# Side chains at a nanobody–sulfurtransferase interface

The target is a rhodanese-related sulfurtransferase from Actinomycetes.

Target sequence: MKVLRGLVTRVPAAEPEAAVARLSERFRFETDCADVASDLSHGVTGFVVVDARSPEKYAAGHVPGALNLPTRSITAESTGHLDRAAMYVTYCDGPHCNGSTKSALRLAELGFRVKEMLGGFHFWTLDGHPVE

Starting nanobody, numbered sequentially rather than by an antibody scheme: QVQLVESGGGMVQPGGSLRLSCAASGFTFSKSTMSWVRRAPGKGPEWVSTILGGWNASSYAESVEGRFTISRDNAKNTLYLQMNSLKPEDTALYYCAKTVGAGVVAPIEYWGQGTQVTVSS

Predicted starting complex, target first:
């Protein structure tokens, strides 16, 4: 009698319909470095990149055109002149940094539309994209 | 100290052209994202165009697309806006700004003093 085949296969994958629902929903919350870099390089408008890292890290290098908005800096006053029709795409250092999520959450609480850039600044630089 | 000084404004008839310049100092110009923003009489600030650091990719507001061209000369630390086919609606005080994403107006402390463009028939 066969029992388990391995660590990958011992838990069956979701049914195709469930996988479509779950994976489609992720695109409403997340984007990645490649898509951000492609859109920036082609002059695509309608979104603003937000660096959730410290001012010191921002000054040392950041995604071109990014605003520096660490969570503590996000208030109704500090964001009062930002375009509310735009999408705000947050990032921090990398996959284990939650500053991106904290800043995105604070922006969403103030009524802004947000996504997070997967990979953060670490993978931005590893992929060889420009730094400002 | 970031300093931005605009010049090149003036009066021009509809259909005419002007080139605006922005002399920049106090930061690494060649790596910086730069924008043009304008303020028409009785209106709030309007984003016009952005040129990104790194790629030098350019973007434009719909109202100026195809007529205006943003460019930079890194050797002279100078940002330019070539404005062609000018319309009366383009009449405004034009500012350059540092560190502005496409479609976003920077805080006032990152603007120059502005240069006036007047398009009248």
């Amino acid at each position: 009698m066969k029992v388990l085949r391995g660590l990958v296969t011992r838990v069956p994958a979701a049914e195709p319909e469930a996988a479509v629902a779950r994976l489609s929903e992720r695109f409403r919350f997340e984007t990645d470095c490649a898509d951000v870099a492609s859109d920036l390089s082609h002059g695509v408008t309608g979104f603003v990149v937000v660096d959730a890292r410290s001012p010191e890290k921002y000054a040392a290098g950041h995604v071109p055109g990014a605003l520096n908005l660490p969570t503590r800096s996000i208030t109704a006053e500090s964001t009062g002149h930002l375009d509310r029709a735009a999408m705000y795409v947050t990032y921090c250092d990398g996959p284990h940094c939650n500053g991106s999520t904290k800043s995105a959450l604070r922006l969403a609480e103030l009524g802004f539309r947000v996504k997070e850039m997967l990979g953060g600044f670490h993978f931005w630089t590893l992929d060889g994209h420009p730094v400002e | 100290q970031v300093q931005l000084v605009e010049s090149g404004g003036g009066m021009v008839q509809p259909g005419g052209s002007l080139r605006l310049s922005c002399a920049a100092s106090g930061f690494t110009f060649s790596k910086s994202t730069m924008s043009w923003v304008r303020r028409a009489p009785g209106k709030g600030p309007e984003w016009v165009s952005t040129i990104l650091g790194g790629w030098n990719a350019s973007s434009y507001a719909e109202s100026v697309e195809g007529r205006f061209t943003i460019s930079r000369d890194n050797a002279k630390n100078t940002l330019y806006l070539q404005m062609n086919s000018l319309k009366p609606e383009d009449t405004a005080l034009y500012y350059c700004a540092k560190t502005v994403g496409a479609g976003v107006v920077a805080p006032i402390e990152y603007w120059g003093q502005g240069t006036q463009v007047t398009v009248s028939s």

All structures and binding effects here come from computation, not experiment.

## CDR3 and CDR2 against the target's helices and loops

The first candidate, G101I, replaces a CDR3 glycine that only grazes the target's G65. As far as binding goes, the mutation is predicted to be detrimental, so the starting design remains the current lead. No reliable bound arrangement emerges, but a branched side chain may be hard to fit so near the target's loop.

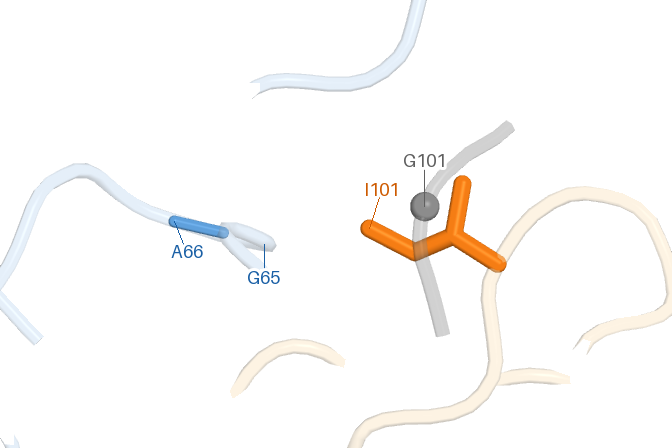
G101I beside target G65 and A66, with the old side chain in gray, the new one in orange and target residues in blue. These views use one predicted model apiece and draw its polar contacts as dashes; a bond that most other predictions lack is treated as absent in the text.

W55Q changes the CDR2 tryptophan that rests against target A37, L40, S41, P64, W124 and P130. By the model's reckoning, this variant is a weaker binder than the current lead. Its placement is uncertain, though a flexible, polar glutamine is probably a poor match for this largely hydrophobic patch.

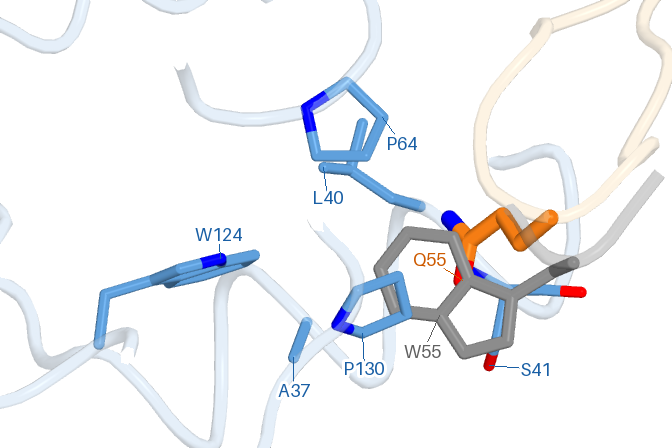
W55Q among target A37, L40, S41, P64, W124 and P130.

A57H puts a ring in place of the CDR2 methyl group that meets target S41. In silico, it should lower affinity sharply. The model cannot settle on a complex, perhaps because histidine needs more room than the target's helix leaves.

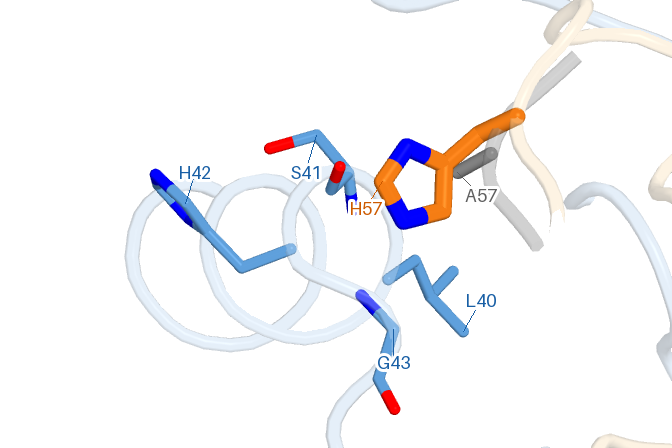
A57H with target L40, S41, H42 and G43.

Next door, S58N alters a serine in only marginal contact with target G43. For binding, the computed effect is harmful. There is no dependable structure to inspect, and the serine's faint contact does not explain the loss.

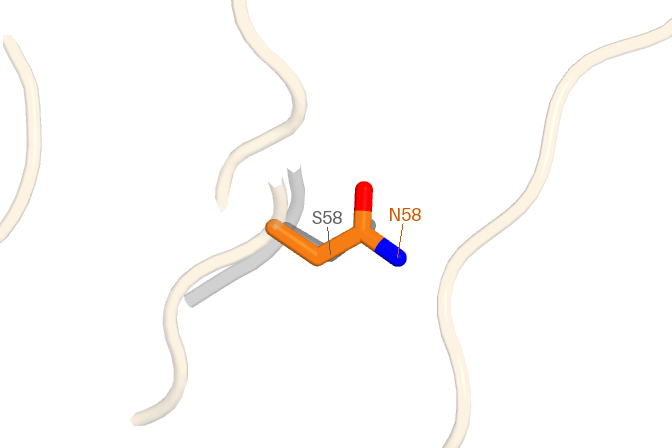
S58N, with no target residue near enough to be drawn.

W55H tries a smaller ring where tryptophan covers the patch around target L40, P64 and W124. The model rates this candidate a far weaker binder than the current lead and gives it no clear placement. Histidine is aromatic but polar, which suggests that a flat ring alone does not satisfy this surface.

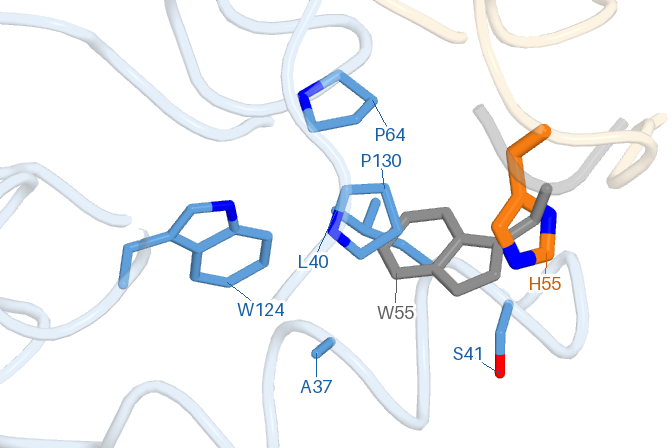
W55H among target A37, L40, S41, P64, W124 and P130.

## Around the target's G65 and E132

T33H changes a CDR1 threonine that lies against target G65 and hydrogen-bonds to target E132 through both backbone and side chain. Predicted affinity falls steeply. The new contacts are unresolved, but a ring is unlikely to put its hydrogen-bonding atoms where the short threonine holds its hydroxyl.

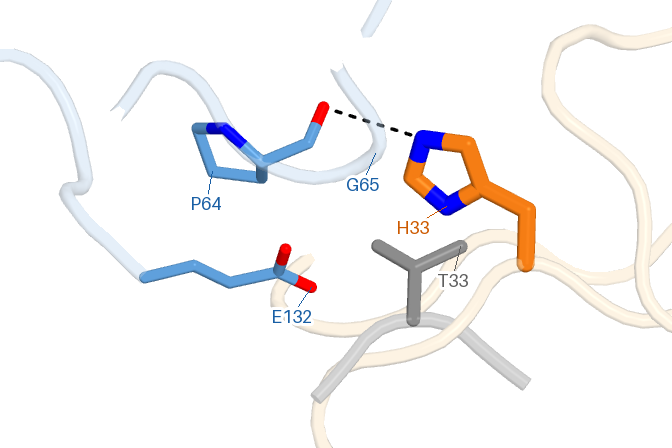
T33H with target P64, G65 and E132.

T33L gives the same position, beside target G65 and E132, a purely hydrophobic side chain. Where binding is concerned, it is expected to be very detrimental. No trustworthy complex results. Leucine's side chain cannot hydrogen-bond, so it plausibly deprives the glutamate of a partner while adding bulk.

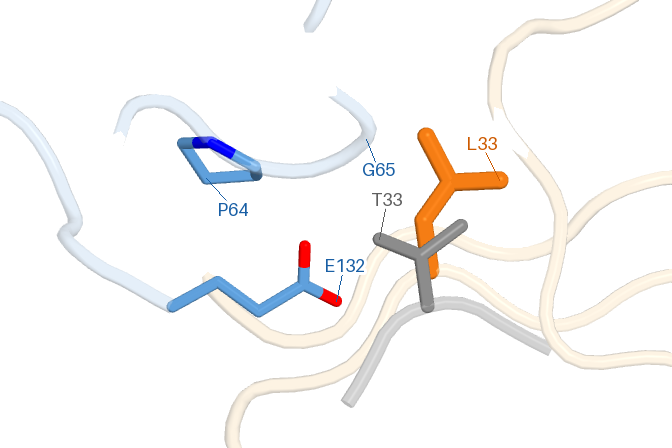
T33L with target P64, G65 and E132.

G53L adds a side chain to a CDR2 glycine that just brushes target E132. As modelled, the variant binds much more weakly than the current lead. Its position on the target is undetermined. Glycine fits tight spaces and permits unusual backbone angles, and either property could matter here.

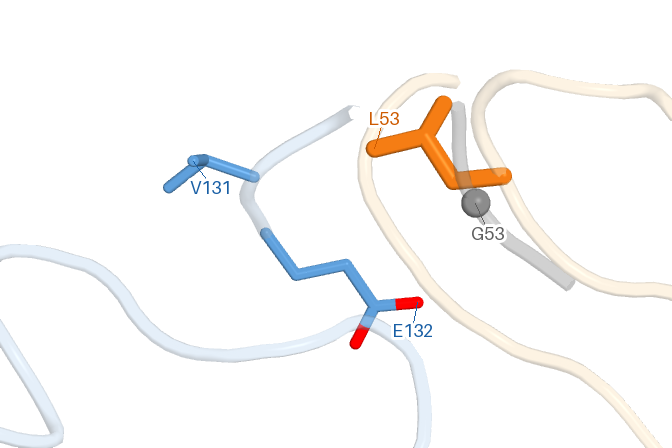
G53L near target V131 and E132.

T33Y exchanges the threonine that contacts target G65 and E132 for another residue with a hydroxyl. In silico, this should greatly reduce affinity, and no convincing complex is found. Tyrosine carries its hydroxyl much farther from the backbone. Together, the histidine, leucine and tyrosine results suggest that the site needs a compact residue, although they do not separate size from hydrogen bonding.

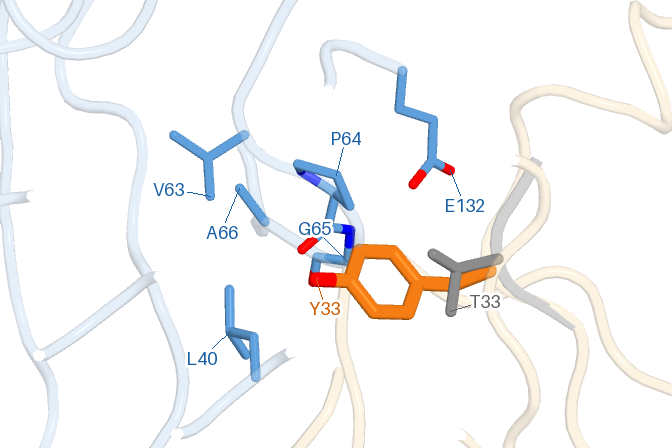
T33Y laid onto the earlier design's pose, with target L40, V63, P64, G65, A66 and E132.

## The edges of the interface

V104L lengthens a CDR3 valine that scarcely reaches target L82. As far as predicted binding goes, it is neutral, and valine is retained. The leucine meets target V48, while binder V100 gains contact with target L67 and binder A106 with target H81. Additional contacts evidently need not add up to a better prediction.

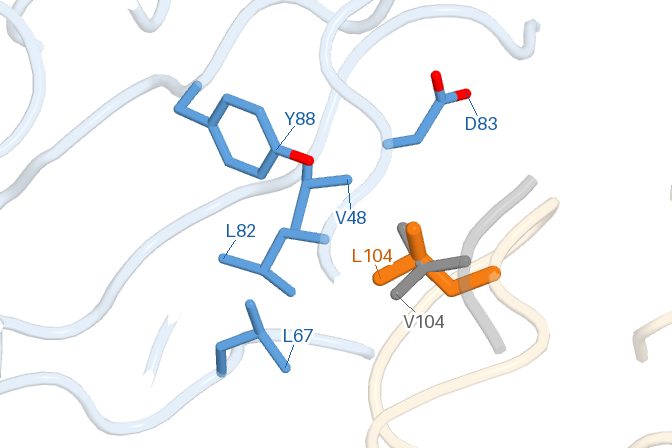
V104L with target V48, L67, L82, D83 and Y88.

K31R keeps the positive charge on a CDR1 residue that lightly touches target E132. By the model's reckoning, the variant is a weaker binder than the current lead, which is still the starting design. Its bound geometry is unclear, and the lysine's contacts offer no explanation.

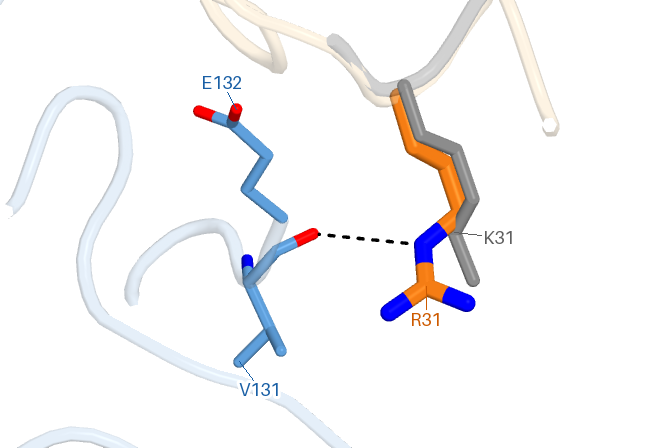
K31R near target V131 and E132.

## CDR2 along the target's L40 helix

A57S adds a hydroxyl to the alanine that sits against target S41. In silico, it should raise affinity, and this candidate becomes the current lead. Serine keeps the S41 contact and hydrogen-bonds to the backbone of target L40. Farther away, binder V100 and P107 settle against target L67, and binder G101 forms a backbone-to-backbone hydrogen bond with target G65. Unlike histidine, serine seems small enough to offer a polar partner without crowding the helix, and the closer fit of CDR3 may also contribute.

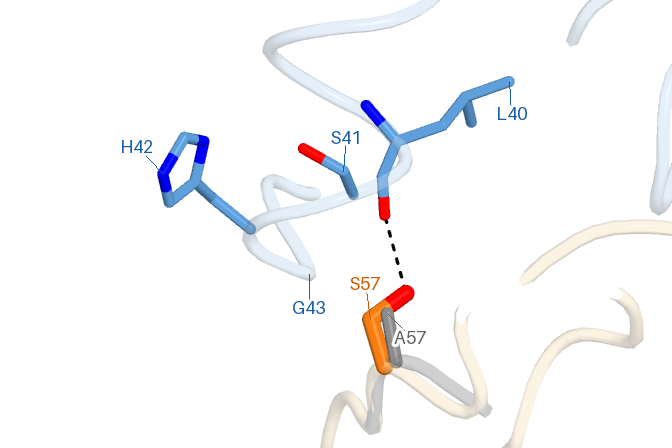
A57S with target L40, S41, H42 and G43.

With S57 in place, W55F replaces the tryptophan spanning target A37, L40, S41, P64, W124 and P130. The model judges this variant a stronger binder, and it takes over as the current lead. Phenylalanine reaches all the same residues. It probably supplies the nonpolar face that glutamine and histidine lack, and may fit more easily than tryptophan, though the unchanged contacts do not explain the gain.

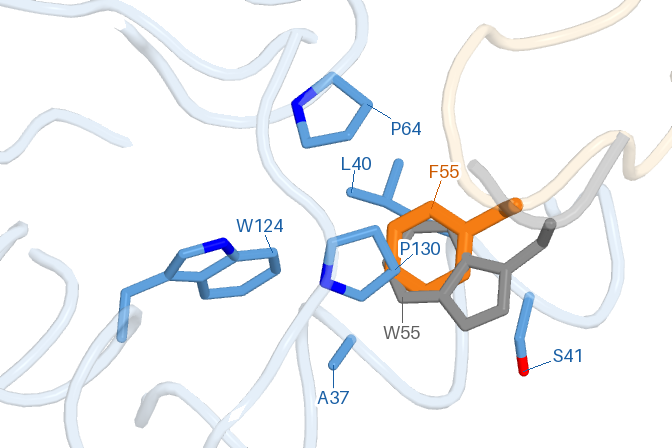
W55F among target A37, L40, S41, P64, W124 and P130.

G53I alters the glycine that now skims target P64 and E132. Computed affinity drops a long way, so glycine stays. Isoleucine presses against E132, binder T33 gains packing against target G65, and binder framework residue W47 meets target T45, while binder V100 loses target A66. These scattered changes suggest that bulk at position 53 shifts how the whole nanobody sits, which would also fit the G53L result.

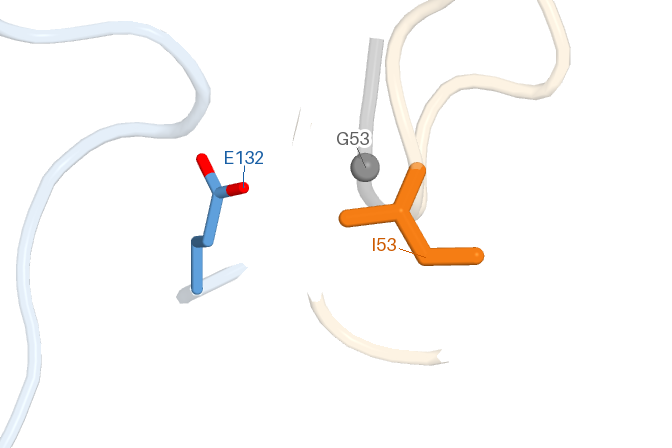
G53I beside target E132.

F55H puts a polar ring where phenylalanine lies on the patch around target L40, P64 and W124. For binding, the prediction is strongly unfavorable, and phenylalanine is kept. The variant cannot be placed with confidence. Histidine fares badly here with either alanine or serine at binder position 57, which strengthens the inference that the patch needs a hydrophobic partner.

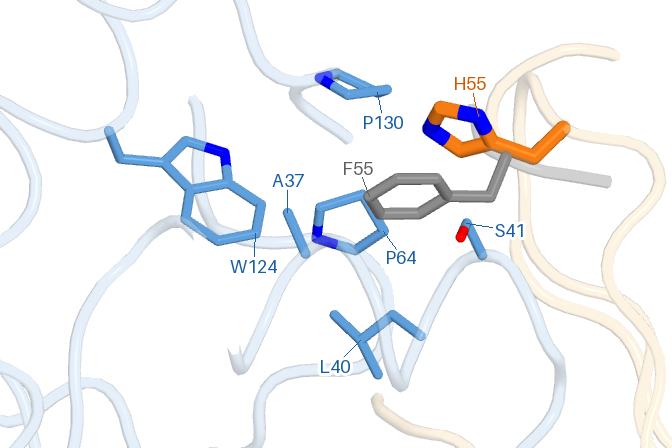
F55H laid onto the earlier design's pose, with target A37, L40, S41, P64, W124 and P130.

## CDR3 at the target's A66 and L67

V100A trims a CDR3 valine that leans on target A66 and L67. By the model's reckoning, the variant binds more strongly than the current lead, and the mutation is carried forward. Alanine keeps the packing against L67 but not against A66. The smaller side chain may let CDR3 lie more comfortably along the target's loop, although the contacts alone do not establish this.

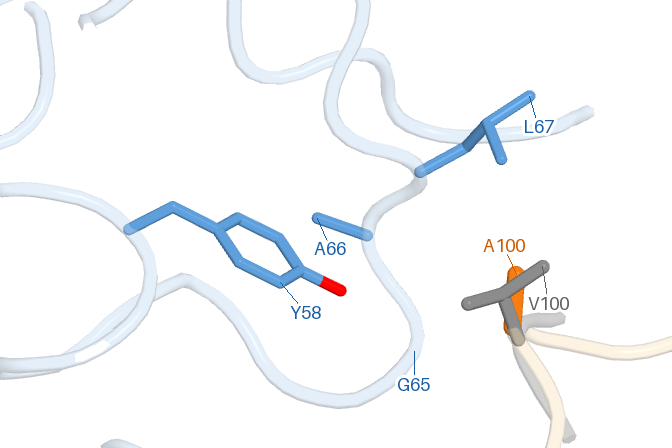
V100A with target Y58, G65, A66 and L67.

## The interface as a whole

The best design overall combines A57S, W55F and V100A. It is predicted to bind far better than the starting nanobody, and its interface is modelled with confidence.

Final sequence: QVQLVESGGGMVQPGGSLRLSCAASGFTFSKSTMSWVRRAPGKGPEWVSTILGGFNSSSYAESVEGRFTISRDNAKNTLYLQMNSLKPEDTALYYCAKTAGAGVVAPIEYWGQGTQVTVSS

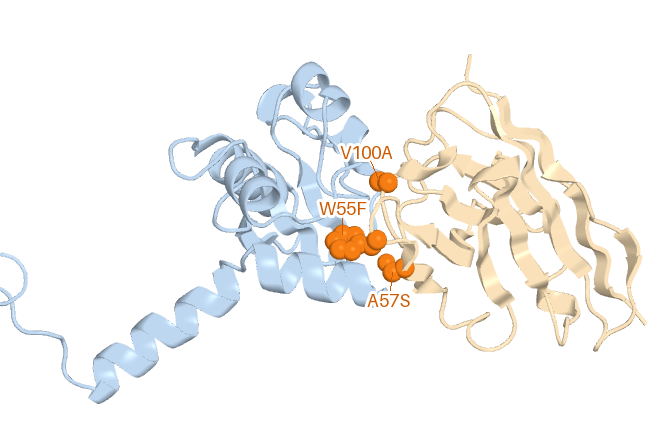
The whole final complex, with the target in pale blue, the binder in pale orange and side chains that differ from the start as orange spheres.

In CDR2, the predictions favor a hydrophobic aromatic ring at binder position 55, with phenylalanine the best of those tried, to cover target A37, L40, S41, P64, W124 and P130. They also favor small hydroxyl-bearing residues at two binder sites: S57, which reaches the backbone of target L40, and T33 in CDR1, which in the final model hydrogen-bonds to target E132 and the backbone of G65. Binder L52 and S59 add packing against target L40 and G43, respectively, but neither is varied here.

In CDR3, the predictions favor small residues beside the target's G65–L67 loop: alanine at binder position 100 against L67, and glycine at 101, bonded backbone to backbone with G65. Binder V104, A106 and P107 extend the interface over target V48, H81 and L67, respectively, and position 104 accepts leucine about as well as valine.

The binder changes that the predictions discourage are polar side chains at 55, larger residues at 33, histidine at 57, and bulky replacements for the glycines at 53 and 101. Even mild substitutions at the rim, such as K31R and S58N, carry a predicted cost.